The target was a transcriptional regulator from Halobacteria: MDDELGDIRYIINSKYREYVILDLSEGISYPTKIKDNHDARLPNISRALTELQERDVVEVVADEHPGKLYALTDYGETLVERMYEEELF

The starting binder was a nanobody, numbered sequentially along its chain: QVQLQESGGGLVQPGGSLRLSCAASGTTDNLKYLGWYRQAPGKERELVASITRRGRASYAESVEGRFTISRDNVKNTLYLQMNSLKPEDTAMYYCRDFRTDSWGQGTQVTVSS

Structure prediction before any mutation:
């Protein structure tokens, strides 16, 4: 329980982690699509993806040309549902 | 081990519709991420649409608005409703289970006058 609030705070404390979560809550995506959707730079999106992966919030579902596909983990889905319920989006 | 079998392909005129199905069998208790890919002659295989267990769908730009991916988690079946078909949609269509990296054998879609 406390771990979820900590990870939610982690997400909302970075606009790049928020961008990633917003896109992946729409479905499977990839770094270039996320950066284009939010007018961001690729290194910032890539770093955010790595950070969220380290916390088991997102995962790579395929590694194919031209890049990696990402999705929310089951844990990531749980966090997003809680964020919506508590109106933190 | 997951086995995947596509069906529903065929020959259709431009503007027509087809509905592809992909039946999953074997160890189907954790079909998390599923997708449809296509491969035209001489081209690389490309992701067309994907769907999560909770129904979150994503589409390639070339098919968005025309194709709809869906899944039936009771029947363990993945679908692709293809509307407003164009000649450039002609390809072999494959379903994929991302978790196990399992692929079907494909179903041919041909859009021609």
């Amino acid at each position: 329980m406390d771990d979820e609030l900590g990870d939610i705070r982690y997400i909302i404390n970075s606009k790049y982690r928020e961008y990633v979560i917003l896109d992946l809550s729409e479905g499977i995506s990839y770094p270039t699509k996320i950066k284009d959707n939010h007018d961001a730079r690729l290194p910032n999106i890539s770093r955010a993806l790595t950070e969220l992966q380290e916390r088991d919030v997102v995962e790579v579902v395929a590694d194919e040309h031209p890049g990696k596909l990402y999705a929310l983990t089951d844990y990531g889905e749980t966090l997003v549902e809680r964020m919506y319920e508590e109106e933190l989006f | 081990q997951v086995q995947l079998q596509e069906s529903g392909g065929g020959l259709v005129q431009p503007g027509g519709s087809l509905r592809l199905s992909c039946a999953a069998s074997g160890t189907t208790d954790n079909l998390k991420y599923l997708g449809w890919y296509r491969q035209a002659p001489g081209k690389e295989r490309e992701l067309v649409a994907s769907i999560t267990r909770r129904g979150r769908a994503s589409y390639a730009e070339s098919v968005e608005g025309r194709f709809t991916i869906s899944r039936d988690n009771v029947k363990n079946t993945l679908y692709l409703q293809m509307n407003s078909l164009k000649p450039e949609d002609t390809a072999m269509y494959y379903c994929r289970d991302f978790r196990t990296d399992s692929w079907g054998q494909g179903t041919q879609v041909t859009v021609s006058s």

All structures and binding effects here came from model predictions, not from experiments.

## Step 1: R53K + R54H

In the binder's CDR2, R53 had no stable contact, while R54 lay against target E77 and formed a salt bridge with E81. The prediction for R53K + R54H was that binding went up, and it became the running best. K53 paired with target D74, H54 kept only E77, and binder S58 gained contact with target G27. The new charge pair plausibly outweighed the lost one.

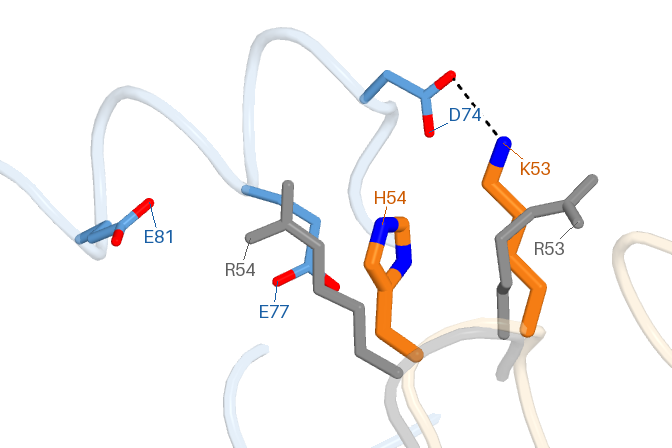
R53K + R54H near target D74, E77 and E81, with old side chains gray, new ones orange and target residues blue. Each close-up shows one of several predicted models, with close polar atoms joined by dashes; the description keeps to bonds found in a majority of the models.

## Step 2: R56K + Y59V

Binder R56 hydrogen-bonded to the target's S25 backbone, leaned on S25 and E77, and salt-bridged E77. Binder Y59 grazed target K33. Predicted binding deteriorated after R56K + Y59V. K56 kept the backbone bond but traded E77 for E26, V59 made no steady contact, and binder S58 lost target G27 and I28. Lysine probably could not span two partners as arginine's broader head did.

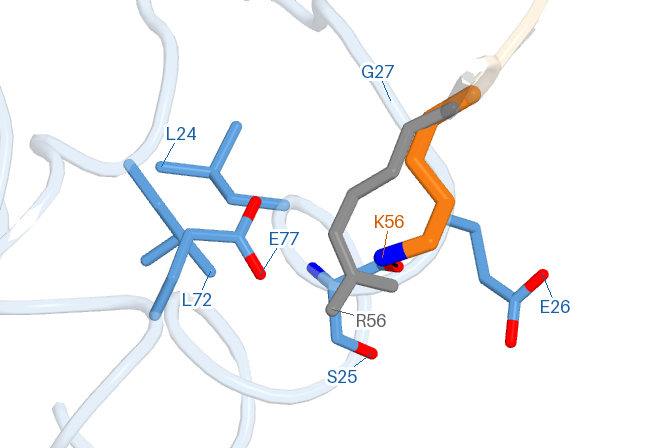
R56K beside target S25, E26 and E77.

## Step 3: Y33K + T52H

Binder Y33, in CDR1, covered target I28, E59, V61 and A71 and hydrogen-bonded to E59 and the L72 backbone. Binder T52 brushed target I28. The model returned greatly impaired binding for Y33K + T52H. No reliable pose emerged, perhaps because a charged chain suited this largely nonpolar patch poorly.

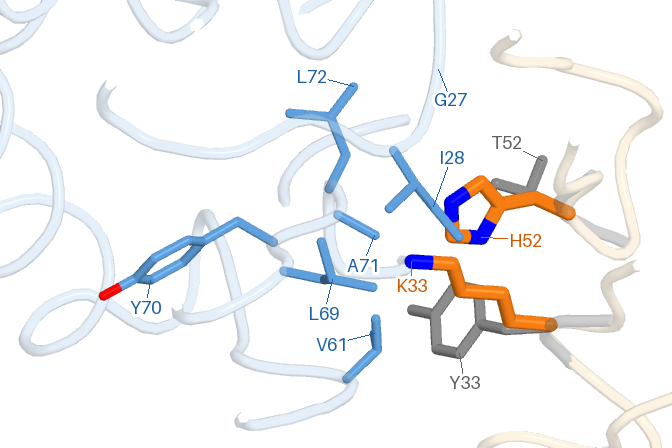
Y33K + T52H overlaid on the earlier pose, near target I28, V61 and A71.

## Step 4: Y33M + T52K

The same binder positions changed again: Y33 on the target's strands and T52 at the edge of target I28. Y33M + T52K was likely very detrimental relative to the running best, and the model could not place it confidently. Methionine lacks tyrosine's ring and hydroxyl, though the longer residue at 52 may also have interfered.

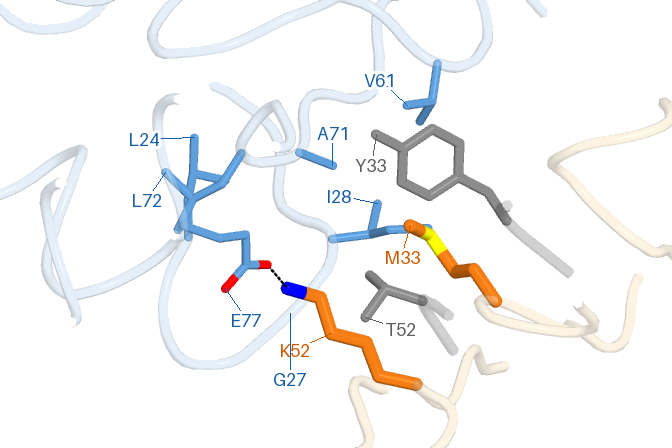
Y33M + T52K near target I28, V61 and A71.

## Step 5: R56S + S58V

Binder R56 linked target S25 and E77, while binder S58 touched target G27 and hydrogen-bonded to K33 and the I28 backbone. In the model, R56S + S58V badly underperformed the running best. S56 touched only target E26, and V58 met G27 and K33 without hydrogen bonds. The pose moved, with binder Y33 leaving target E59 and V61 for E77. Those polar links had probably held CDR2 in place.

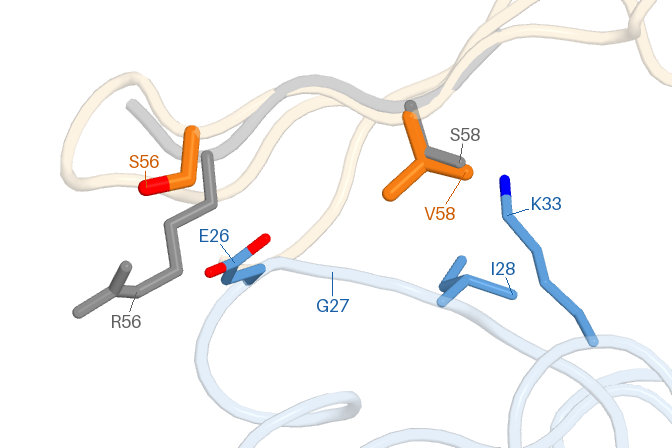
R56S + S58V near target E26, G27, I28 and K33, with the old binder overlaid on the new pose.

## Step 6: S58D + R96Y

Binder S58 bonded to target I28 and K33, and R96 in CDR3 paired with target E64. The computed call for S58D + R96Y was a steep drop in binding. There was no trustworthy pose to inspect, but removing a positive charge and adding a negative one may have suited this acidic target poorly.

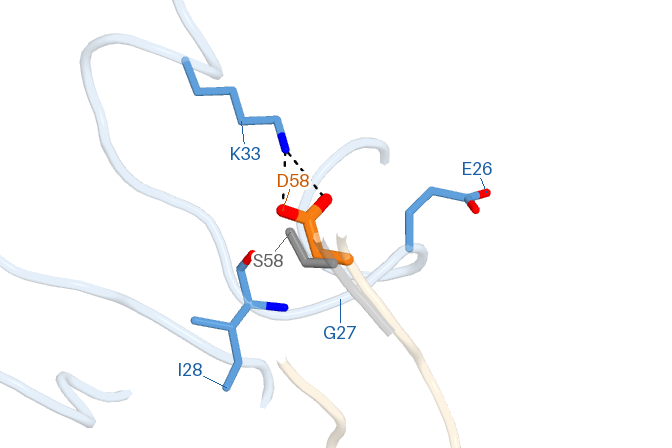
S58D near target G27, I28 and K33.

## Step 7: T52W + H54R

Binder T52 skimmed target I28, and H54 rested on target E77. Modelled binding deteriorated sharply after T52W + H54R, with no dependable pose. Arginine at 54 had been accommodated in the starting design, so tryptophan's bulk was the likelier problem.

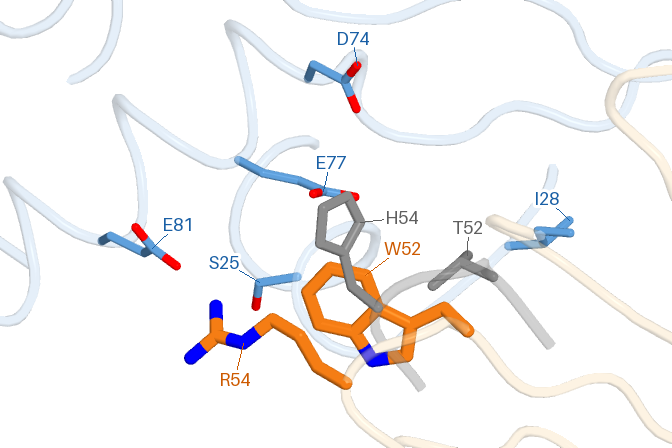
T52W + H54R near target I28, D74 and E77.

## Step 8: K53R + R56G

Binder K53 and R56 formed salt bridges with target D74 and E77, respectively. The model gave much weaker binding for K53R + R56G. R53 found no steady partner, G56 only grazed target E26, and binder H54 came off E77. CDR2 had lost both charge pairs with this acidic helix, which probably explained the drop.

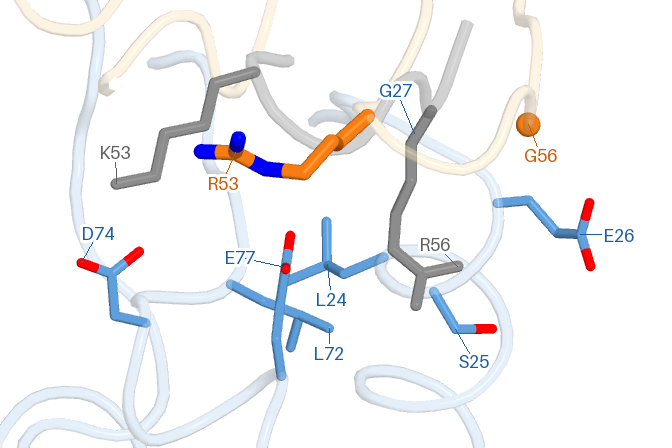
K53R + R56G near target S25, D74 and E77.

## Step 9: S58Y + Y59D

Binder S58 contacted target G27, I28 and K33, and Y59 lightly touched K33. S58Y + Y59D was predicted to be strongly detrimental to binding. Y58 lay against target K33 alone, and D59 had no lasting contact. The ring apparently gained too little to replace serine's hydrogen bonds, though the added negative charge could also have hurt.

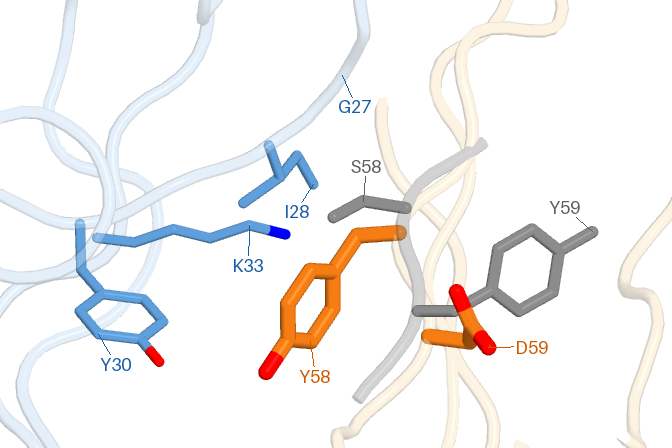
S58Y + Y59D near target I28, Y30 and K33.

## Step 10: S50K + A57S

Binder S50 sat against target I28, and A57 just reached target E26. As modelled, S50K + A57S fell far short of the running best. Its placement was uncertain, but a charged lysine facing hydrophobic I28 was a plausible cause.

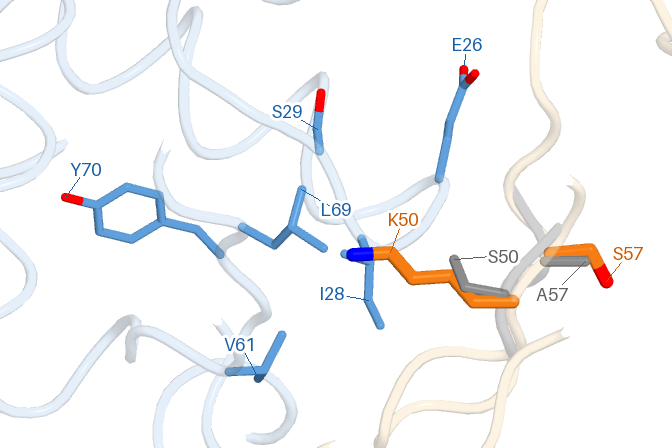
S50K + A57S overlaid on the earlier pose, near target E26, I28 and V61.

## Step 11: S50I + S58Y

Both binder serines met target I28: S50 by packing, and S58 through a backbone bond alongside its G27 and K33 contacts. The prediction for S50I + S58Y was a large rise in binding, making it the running best.

The pose shifted. I50 bridged target I28 and V61, while Y58 settled among I28, Y30, P66 and L69. Binder A57 gained a backbone-to-backbone bond with target I28, and H54 bonded to target D74, although binder Y33 gave up target I28 and L72. Covering more nonpolar surface probably drove the gain. S58Y had fared badly alongside Y59D, so its value seemed to depend on its neighbours.

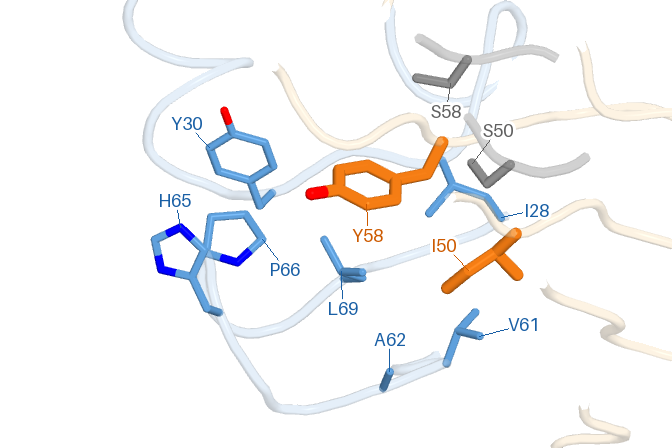
S50I + S58Y near target I28, Y30, V61, P66 and L69.

## Step 12: T52V + F98P

Binder T52 now packed against target I28, and F98 in CDR3 covered target V61 and A62. Predicted binding worsened greatly after T52V + F98P. V52 kept I28, but P98 scarcely reached V61. Binder K53 and H54 lost their hold on target D74 and E77, while new salt bridges from binder K32 and R99 appeared. Losing the aromatic cover was a likely cost.

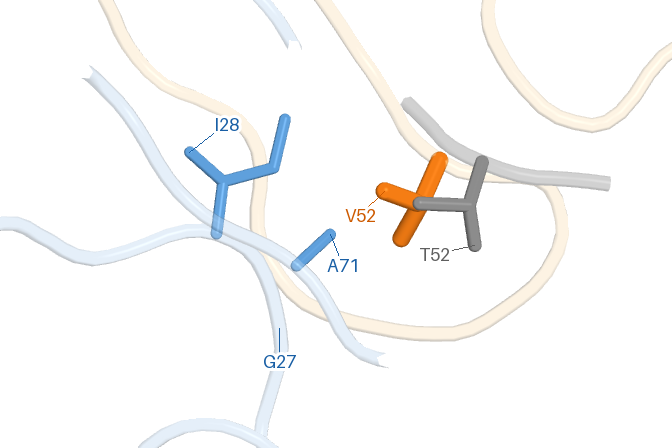
T52V near target G27, I28 and A71.

## Step 13: Y33T + R56L

Binder Y33 bonded to target E59 and covered V61 and A71, while binder R56 spanned target S25, G27 and E77. The model indicated severely impaired binding for Y33T + R56L and found no convincing pose. Threonine was presumably too short, and leucine could form neither of arginine's polar links.

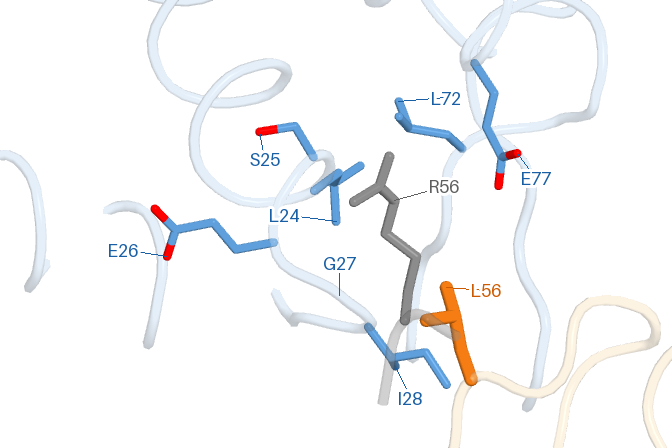
R56L near target S25, G27 and E77.

## Step 14: I50G + R56K

Binder I50 bridged target I28 and V61, and R56 held target S25 and E77. I50G + R56K was expected to be very harmful relative to the running best. G50 had no steady contact, and K56 again kept S25 but lost E77. The pose moved, costing binder A57 its backbone bond and Y58 its contacts with target P66 and L69. I50 may have helped seat that ring.

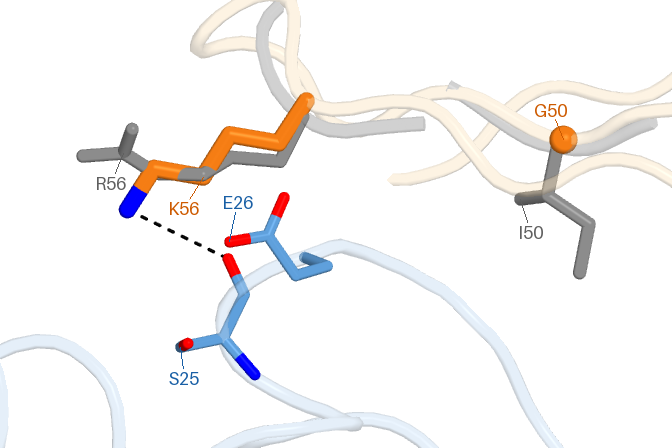
I50G + R56K near target S25 and E26, with the old binder overlaid on the new pose.

## Step 15: I51F + R56W

Binder I51 made glancing contact with target I28, while R56 tied together target S25 and E77. In the prediction, I51F + R56W trailed the running best by a wide margin. F51 had no stable partner, W56 only brushed target K33, and a changed pose pulled binder K32 and Y33 off target E59. Aromatic bulk seemed a poor substitute for arginine's polar bonds.

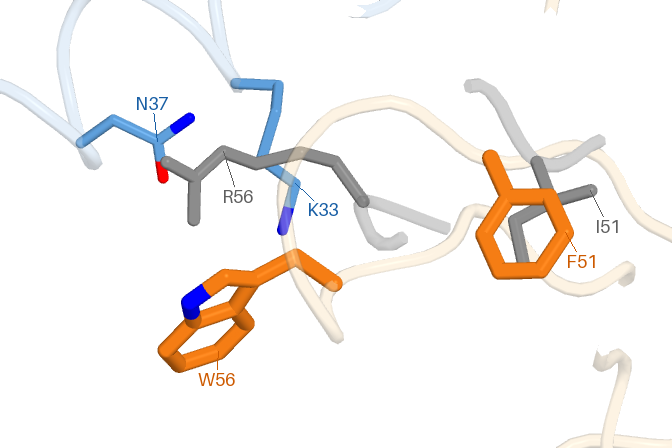
I51F + R56W near target K33 and N37, with the old binder overlaid on the new pose.

## Step 16: Y33L + I50L

Binder Y33 contacted target E59, V61 and A71, and I50 shared V61 while also touching I28. The computed call for Y33L + I50L was that binding fell steeply. L33 kept only target V61, L50 kept only I28, and binder F98 lost target V61 and A62. Shape appeared to matter here as well as hydrophobicity.

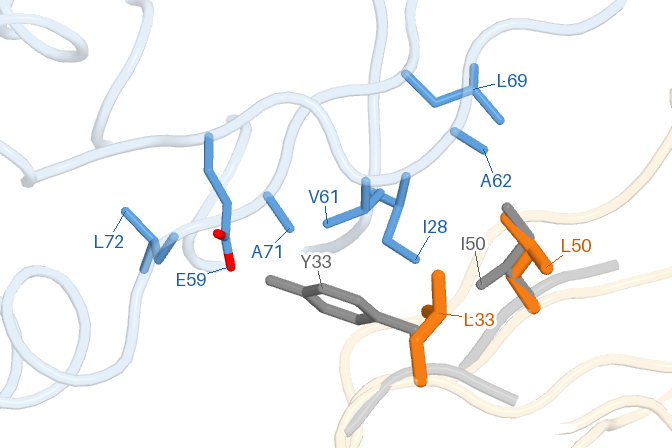
Y33L + I50L near target I28, E59, V61 and A71.

## Step 17: K32N + R56V

Binder K32, in CDR1, paired with target E59, and R56 with target E77 and the S25 backbone. Modelled binding declined drastically after K32N + R56V, and no credible pose remained. Removing two salt bridges together was the probable reason.

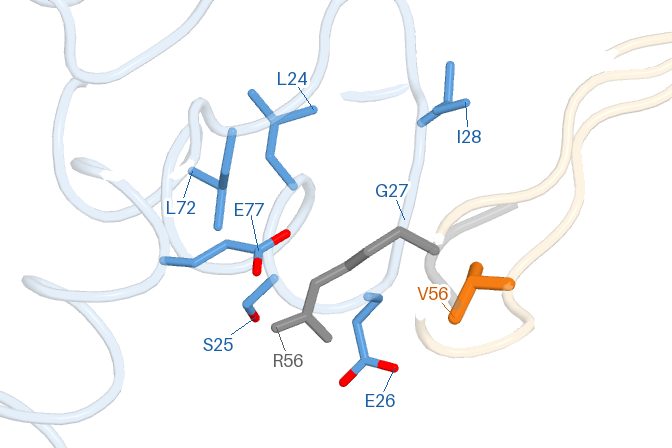
R56V near target S25, G27 and E77.

## Step 18: Y33L + Y58F

Binder Y33 engaged target E59, V61 and A71, while Y58 nestled among target I28, Y30, P66 and L69. The model predicted heavily impaired binding for Y33L + Y58F. F58 preserved tyrosine's contacts, but L33 again reached only V61, and binder I50 and F98 both lost that target residue. This pointed toward Y33L, although neither mutation was tested alone.

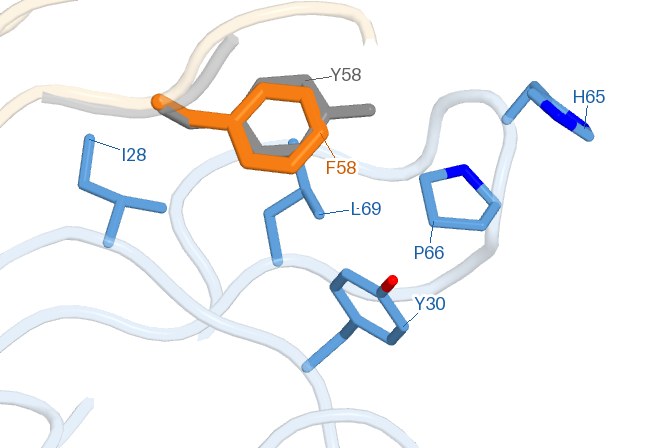
Y58F among target I28, Y30, P66 and L69.

## What the predictions favored

The best design came from step 11 and carried S50I + R53K + R54H + S58Y, with predicted binding far better than the start: QVQLQESGGGLVQPGGSLRLSCAASGTTDNLKYLGWYRQAPGKERELVAIITKHGRAYYAESVEGRFTISRDNVKNTLYLQMNSLKPEDTAMYYCRDFRTDSWGQGTQVTVSS

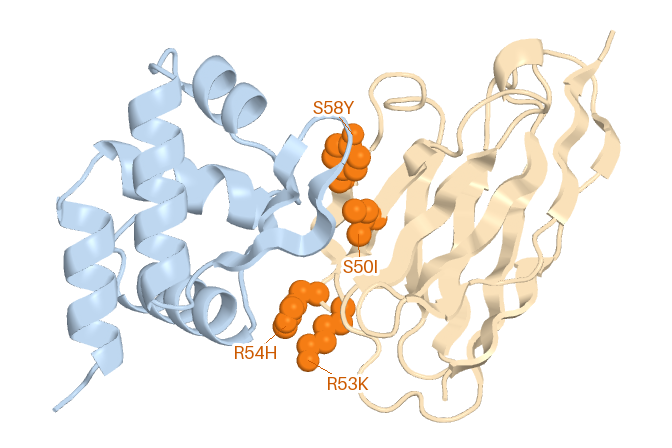
The final complex, with the target pale blue, the binder pale orange and the mutated side chains as orange spheres.

The predictions favored close nonpolar packing around target I28 and V61. That meant a branched hydrophobe at binder position 50, a small residue at 52, an aromatic at 58 reaching target Y30, P66 and L69, and F98 over target V61 and A62. Binder Y33 supplied both a ring and a hydroxyl for target E59, and binder A57 paired its backbone with target I28.

Around this patch, the target's acids were best matched by positive charges and hydrogen-bond donors: binder K32 at target E59, K53 and H54 at D74, R56 at E77 and the S25 backbone, and Y37 and R96 at E64.

Mutations came in pairs, so individual blame remained an inference. Still, every variant replacing binder Y33 or R56 was predicted to bind worse, even with lysine at 56. The predictions also argued against charge or glycine at binder position 50, large side chains at 52, proline at 98, and aspartate at 58 or 59.